The surface this binder covers on its target, a bacterial acetyltransferase, is built mostly from loops, with tryptophans and valines lying among polar and charged side chains. The binder is a helical minibinder of 77 residues. All structures and outcomes here are computed, not measured.

Target sequence: MLRLFGAKIGKNVVIRPSVKITYPWKLTVGDYAWVGDDAVLYTLGEINIGAHAVISQKGYLCTGSHDYTSAHFDINAAPIVIGEKCWLATDVFVAPGVTIGHGTVVGARSSVFKSLPANAICRGNPAVVTRQRVQKVTP

Starting binder sequence: HSEEEMERKLGYAYVIVMHIIWGDLDDERLRRLGREYLRIIAGNPEYRRRLRDAVEFYVEDDPEKLEKLEEILREYG

Folding the sequences together gives this model.
């Protein structure tokens, strides 16, 4: 697919047809990951989606500000890392520079402005940890 | 079915089950494709077990969500 030119895509990845990717060569997606319809991978900076992670429909991973990136501000981009087995529900926004630790669940329509720990349940605008999951590394 | 095809179907089945359990299913295209693949996956003992394990990782010991998972597997298995 030409929309994925230069991307590092693992095996058995699903990226639904309506997903928009700004600069695909800055995208890395681990094995078995899923990116749902109408999601936006705004790759002014690098985006790394871990294996088995799900970005549900309408997810927006924003590595840079839309308003001041128009001509001269792509240097303000910061990378986003989504850990393995994360579940980001419908319409989640993720701000530049955020790392979401492995196994973390983010509730629908949450806005993630700060990095989130591993194995947590998070929600809200801004997203906060509402519960810590059992800390388990799944093989 | 090839192993690659089954792995892809497992992904769809997993995503639809998770959306159902969390009450977040509002995409008709995902609903249609997910149901089709869920029947195939839940009907295969090895893939049914893998689906259950993957979902249980997230539902942990929540009895309401565990019961919902079992209802789905009964319906589609």
């Amino acid at each position: 697919m030409l929309r994925l030119f230069g991307a590092k895509i693992g095996k058995n990845v699903v990226i639904r047809p309506s997903v928009k990717i700004t600069y695909p060569w800055k995208l890395t997606v681990g094995d078995y990951a899923w990116v749902g319809d109408d999601a936006v991978l705004y790759t002014l900076g690098e985006i790394n989606i871990g294996a088995h992670a799900v970005i549900s429909q309408k997810g927006y991973l924003c590595t840079g500000s839309h308003d001041y990136t128009s001509a001269h501000f792509d240097i303000n981009a910061a990378p986003i890392v989504i850990g393995e087995k994360c579940w980001l529900a419908t319409d989640v926004f993720v701000a530049p520079g955020v790392t979401i630790g492995h196994g973390t669940v983010v509730g629908a329509r949450s806005s993630v402005f700060k990095s989130l720990p591993a194995n947590a349940i998070c929600r809200g605008n801004p997203a906060v940890v509402t519960r810590q999951r059992v800390q388990k590394v799944t093989p | 079915h090839s192993e690659e095809e089954m792995e892809r179907k497992l992904g769809y089945a997993y995503v639809i089950v998770m959306h159902i359990i969390w009450g977040d299913l509002d995409d008709e295209r995902l609903r249609r494709l997910g149901r089709e693949y869920l029947r195939i996956i839940a009907g295969n003992p090895e893939y049914r077990r893998r689906l259950r394990d993957a979902v249980e990782f997230y539902v942990e010991d929540d009895p309401e969500k565990l019961e919902k998972l079992e209802e789905i597997l009964r319906e589609y298995g």

Each design is made from the best one so far, the incumbent, and compared with it.

G11M replaces a glycine in binder helix 1 that only grazes target Trp34. The predicted grip of this variant on the target tightens greatly, and it becomes the incumbent. Met11 lies against target Asn12, Val14 and Tyr32, probably covering surface that glycine, with no side chain, cannot reach.

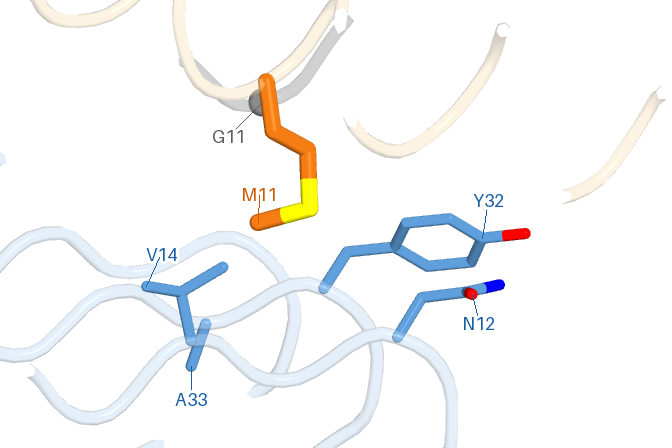
G11M, with the old residue in gray, the new one in orange, and target Asn12, Val14, Tyr32 and Ala33 in blue. Only one of the repeated predictions is pictured each time, with dashes for its possible hydrogen bonds; the discussion ignores those that don't recur across predictions.

F57L alters helix 3, where binder Phe57 rests against target Arg133, Gln135, Lys136 and Val137 and hydrogen-bonds through its backbone to Arg133. For this variant, the interface is predicted to bind far worse. No reliable bound arrangement emerges, perhaps because leucine cannot span these residues as the broad ring does.

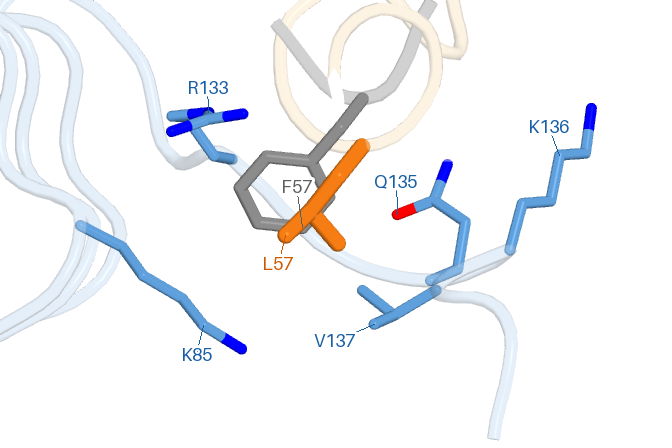
F57L beside target Lys85, Arg133, Gln135, Lys136 and Val137.

I20V+E56V changes binder Ile20 in helix 1, which has no lasting target contact, and Glu56 in helix 3, whose backbone hydrogen-bonds to target Gln135. In terms of predicted binding, the pair improves on the incumbent, and both replacements are kept. Val20 also stays off the target and Val56 merely brushes target Lys136, so the contacts neither explain the gain nor assign the credit.

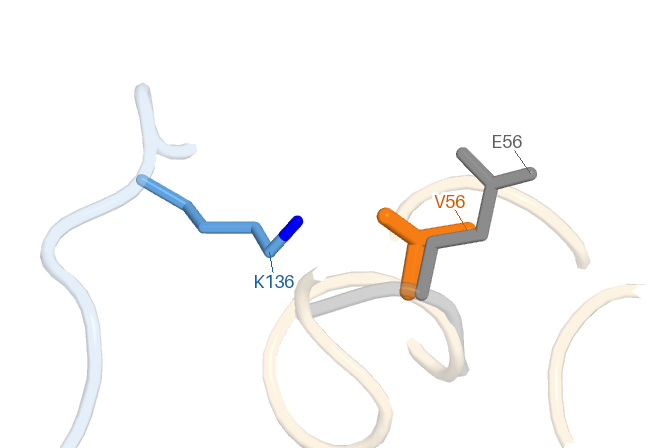
E56V beside target Lys136.

R50K exchanges one positive side chain for another at a helix 3 position without steady target contact. Judged against the incumbent, it confers essentially no change in computed binding and is not kept. Lys50 is similarly uninvolved, as fits a conservative replacement outside the interface.

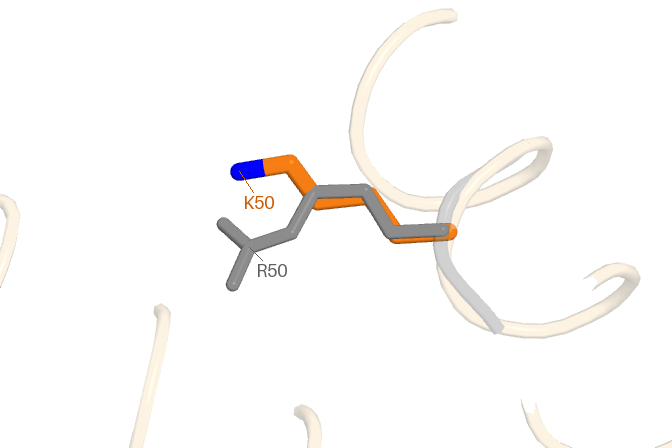
R50K, with no target residue close enough to draw.

Y12E replaces a helix 1 tyrosine that lies on target Val14 and Trp34 and hydrogen-bonds to Arg16. This aromatic-to-acidic replacement greatly weakens predicted binding, and the binder can no longer be placed with confidence. Glutamate could in principle pair with the arginine, but it probably suits the neighboring nonpolar surface poorly.

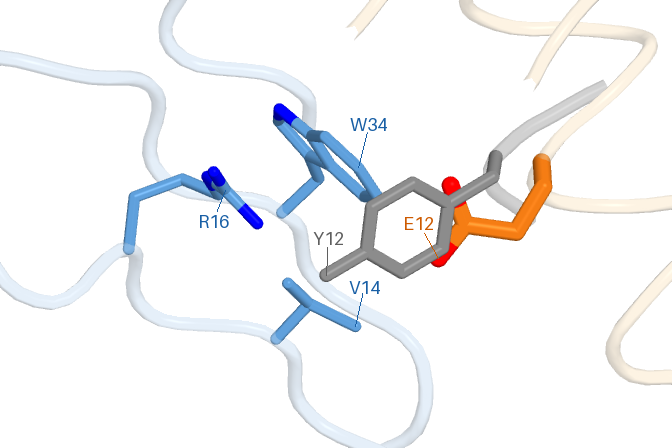
Y12E beside target Val14, Arg16 and Trp34.

Y58I removes a helix 3 tyrosine that contacts target Lys85, Trp87 and Val105 and hydrogen-bonds to the Lys85 backbone. The calculations indicate that it strongly disfavors complex formation, leaving no dependable structure. Isoleucine is nonpolar, but it lacks the ring and the hydroxyl, and either loss could matter.

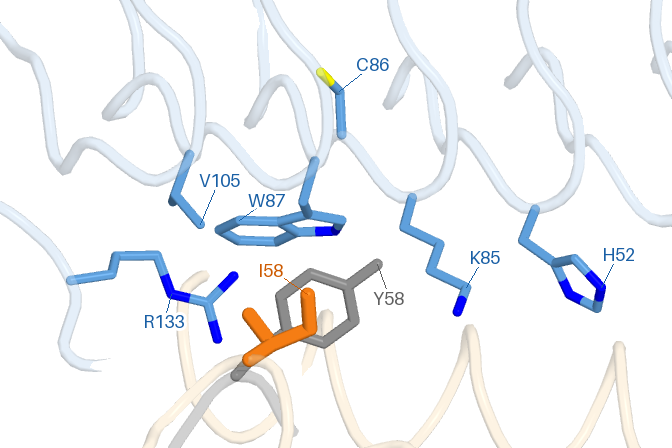
Y58I with nearby target residues, including Lys85, Trp87 and Val105.

E60P changes a binder loop glutamate that forms salt bridges with target Arg131 and Arg133 and hydrogen bonds with Val134 and Lys136. The variant's modelled grip loosens sharply. Pro60 hardly reaches target Val134, and binder Met11 trades target Asn12 for Trp34. The lost charge pairing is the likely cost, though proline may also distort the loop.

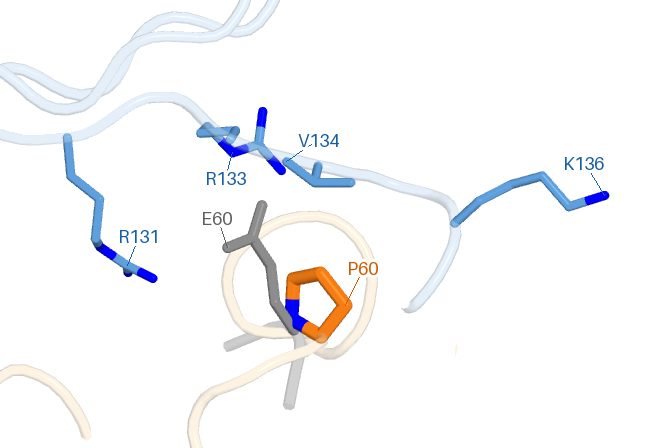
E60P beside target Arg131, Arg133, Val134 and Lys136.

W22R replaces a helix 1 tryptophan that leans on target Trp87. For this variant, the interface is expected to bind far worse, and its geometry is uncertain. A flexible, charged arginine is presumably a poor substitute for contact between two large rings.

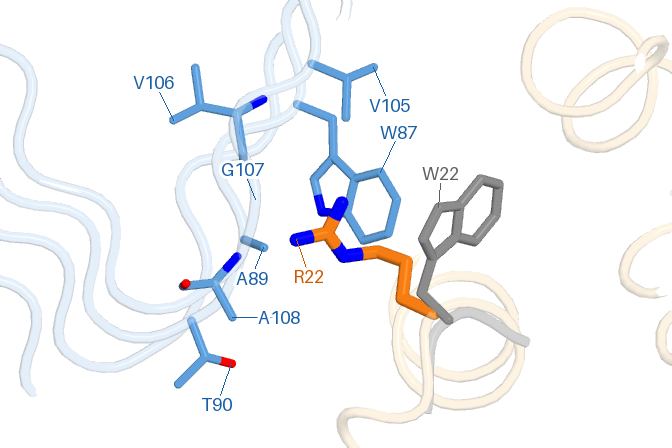
W22R laid onto the earlier design's pose, near target Trp87, Ala89, Thr90 and Val105.

I16F enlarges a helix 1 residue that makes no consistent target contact. In terms of computed binding, it is an improvement and becomes the incumbent. Phe16 does not engage the target either, but binder Trp22 gains contact with target Ala89, while binder His19 and Asp24 lose hydrogen bonds to target Ser56 and the Thr90 backbone, respectively. The effect may be indirect, through how the helix sits.

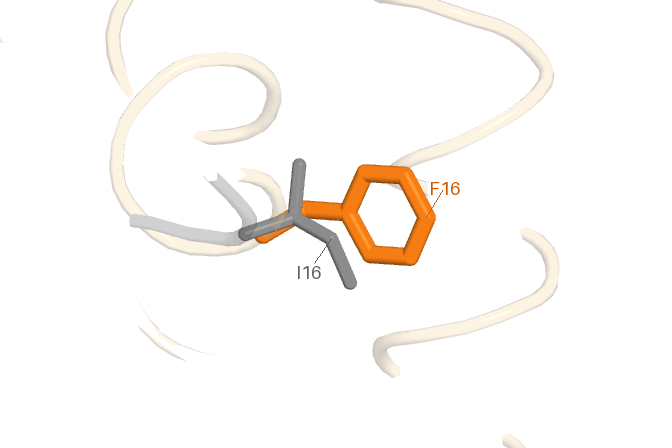
I16F, with no target residue close enough to draw.

M11S+D24W alters binder Met11, which covers target Asn12, Val14 and Tyr32, and binder loop residue Asp24, which hydrogen-bonds to target Thr90 and, through its backbone, Gln57. Judged against the incumbent, the pair confers greatly diminished predicted binding. Ser11 has no steady partner, Trp24 meets target Trp87, and the binder shifts, losing the salt bridge from its Asp26 to target Lys58. Either replacement could be responsible.

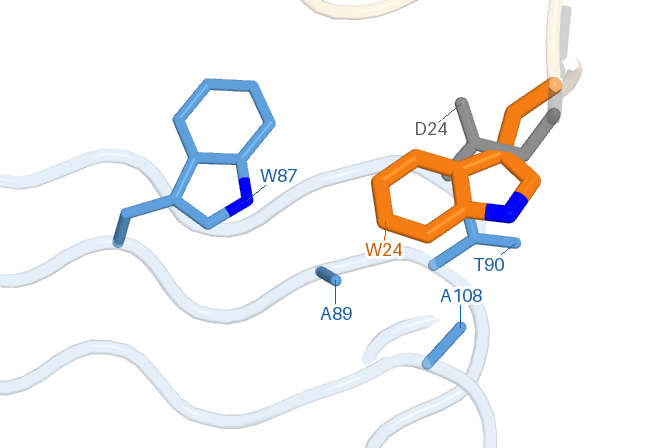
D24W beside target Trp87, Ala89, Thr90 and Ala108.

V15I lengthens a helix 1 valine that sits against target Trp34 and Trp87. This small enlargement in the binder weakens modelled binding. Ile15 keeps both contacts and adds target Val54, but binder Trp22 loses target Trp87 and Ala89. The extra bulk may prop the helix away from the surface, so a local gain in contact can cost more elsewhere.

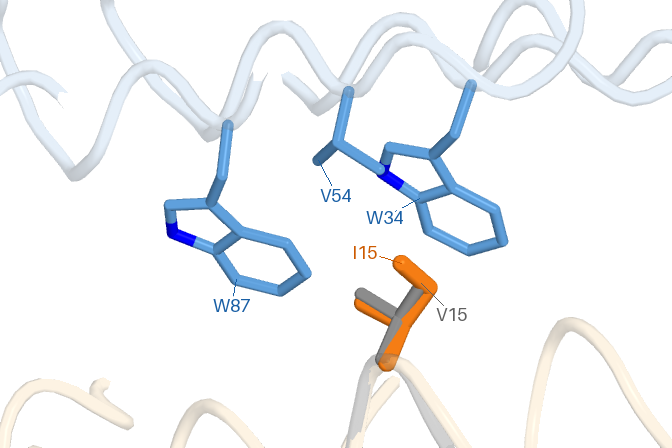
V15I beside target Trp34, Val54 and Trp87.

D24N puts an amide in place of the binder loop carboxylate at the residue bonded to target Gln57 and Thr90. The calculations indicate that it strongly disfavors complex formation, with no trustworthy placement of the binder. Since the two side chains are nearly the same size, aspartate's charge or its hydrogen-bond acceptors probably matter.

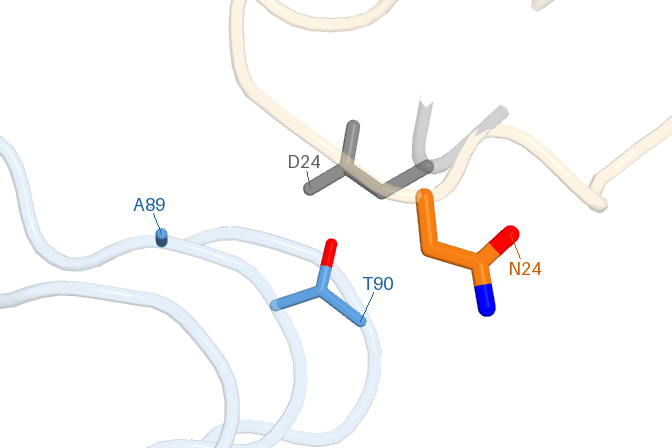
D24N beside target Ala89 and Thr90.

E7Y+H19L changes two helix 1 residues: Glu7 rests on target Tyr32, and His19 lightly touches target Ser56, Gln57, Trp87 and Thr90. The predicted grip of this variant loosens. Tyr7 still meets Tyr32 and Leu19 remains marginal, while binder Trp22 loses target Ala89 and binder Asp24 loses a hydrogen bond to Thr90. Leucine may suit this polar patch poorly, but its effect is not isolated.

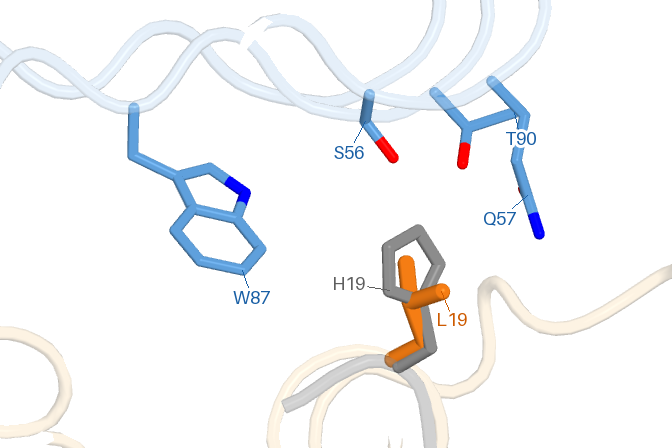
H19L beside target Ser56, Gln57, Trp87 and Thr90.

R35E reverses the charge of a helix 2 residue with no persistent target contact. For this variant, the interface is predicted to bind better, and it becomes the incumbent. Glu35 stays off the target, yet binder His19 now hydrogen-bonds to target Ser56 and Gln57 and meets Trp87. Binder Arg29 no longer sits near the like-charged target Arg16, although binder Trp22 loses its contacts with Trp87 and Ala89. A subtle resettling of the interface may explain the gain.

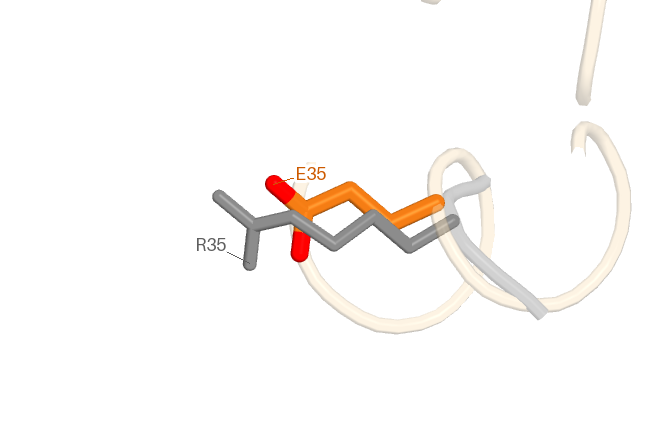
R35E, with no target residue close enough to draw.

R29V removes a helix 2 arginine that forms salt bridges with target Asp37 and Asp38. In terms of predicted binding, it is a large step backward. Val29 only skims target Arg16 and Asp37, binder Met11 loses target Asn12, and binder His19 loses its bond to target Gln57. The acidic patch apparently needs a long, positive partner.

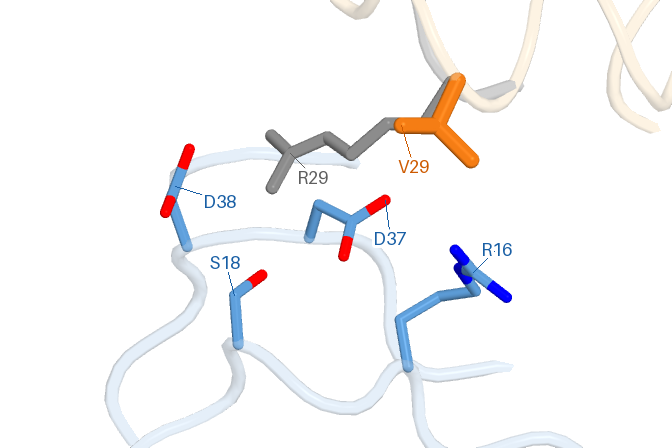
R29V beside target Arg16, Ser18, Asp37 and Asp38.

V15L revisits the binder valine lying against target Trp34 and Trp87. Judged against the incumbent, it confers much diminished computed binding, and no clear bound structure results. As with isoleucine, the likely problem is too much side chain for the space.

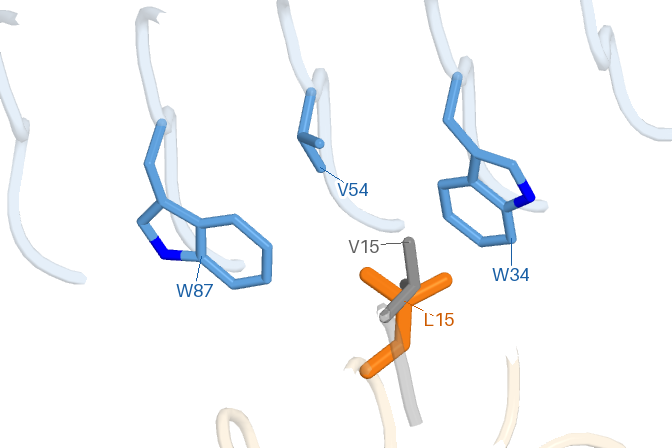
V15L beside target Trp34, Val54 and Trp87.

H19R+F57M replaces binder His19, which bonds to target Ser56 and Gln57 and touches Trp87, and binder Phe57, which lies on target Lys85, Arg133, Gln135 and Val137. This exchange of rings for flexible chains greatly weakens predicted binding and leaves the binder's position unresolved. The F57L result makes the loss of phenylalanine a plausible cause, but arginine may contribute too.

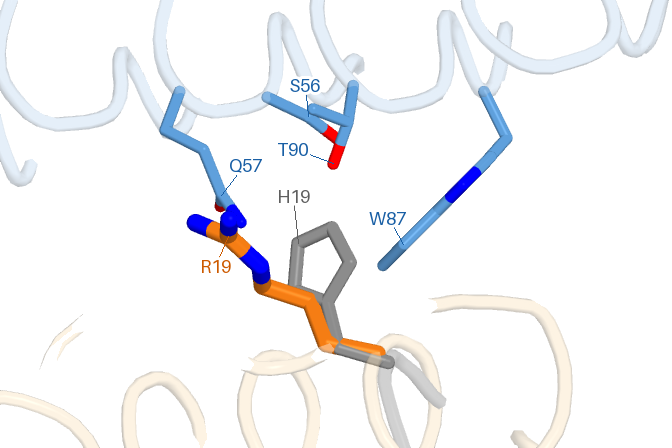
H19R laid onto the earlier design's pose, near target Ser56, Gln57, Trp87 and Thr90.

The best design overall carries G11M+I16F+I20V+R35E+E56V. It is predicted to bind far better than the start, with a confidently modelled interface.

Final binder sequence: HSEEEMERKLMYAYVFVMHVIWGDLDDERLRRLGEEYLRIIAGNPEYRRRLRDAVVFYVEDDPEKLEKLEEILREYG

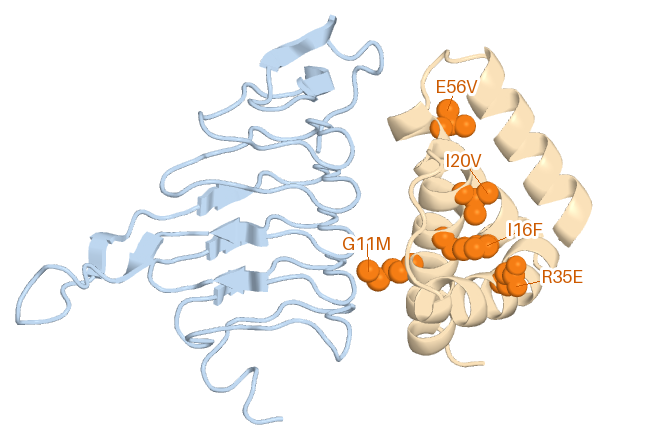
The final complex, with the target in pale blue, the binder in pale orange, and side chains that differ from the start as orange spheres.

The predictions favor a binder whose helix 1 fits closely over the target's nonpolar surface: methionine at position 11 reaching target Val14 and Tyr32, tyrosine at 12 against target Trp34 and Arg16, and a compact valine at 15 against target Trp34 and Trp87. Tryptophan is preferred to arginine at 22, although its contacts vary. In helix 3, the aromatic Phe57 and Tyr58 are favored for covering the region around target Lys85.

Around this core, the predictions favor matched polar groups: binder Asp24 with target Thr90, binder Arg29 with target Asp37 and Asp38, binder Glu60 with target Arg131 and Arg133, and, less certainly, binder His19 with target Ser56 and Gln57. Binder Phe16 and Glu35 appear to help without steady contact of their own. The changes to avoid are removing interface rings, enlarging position 15, and neutralizing the charged residues at 24, 29 and 60.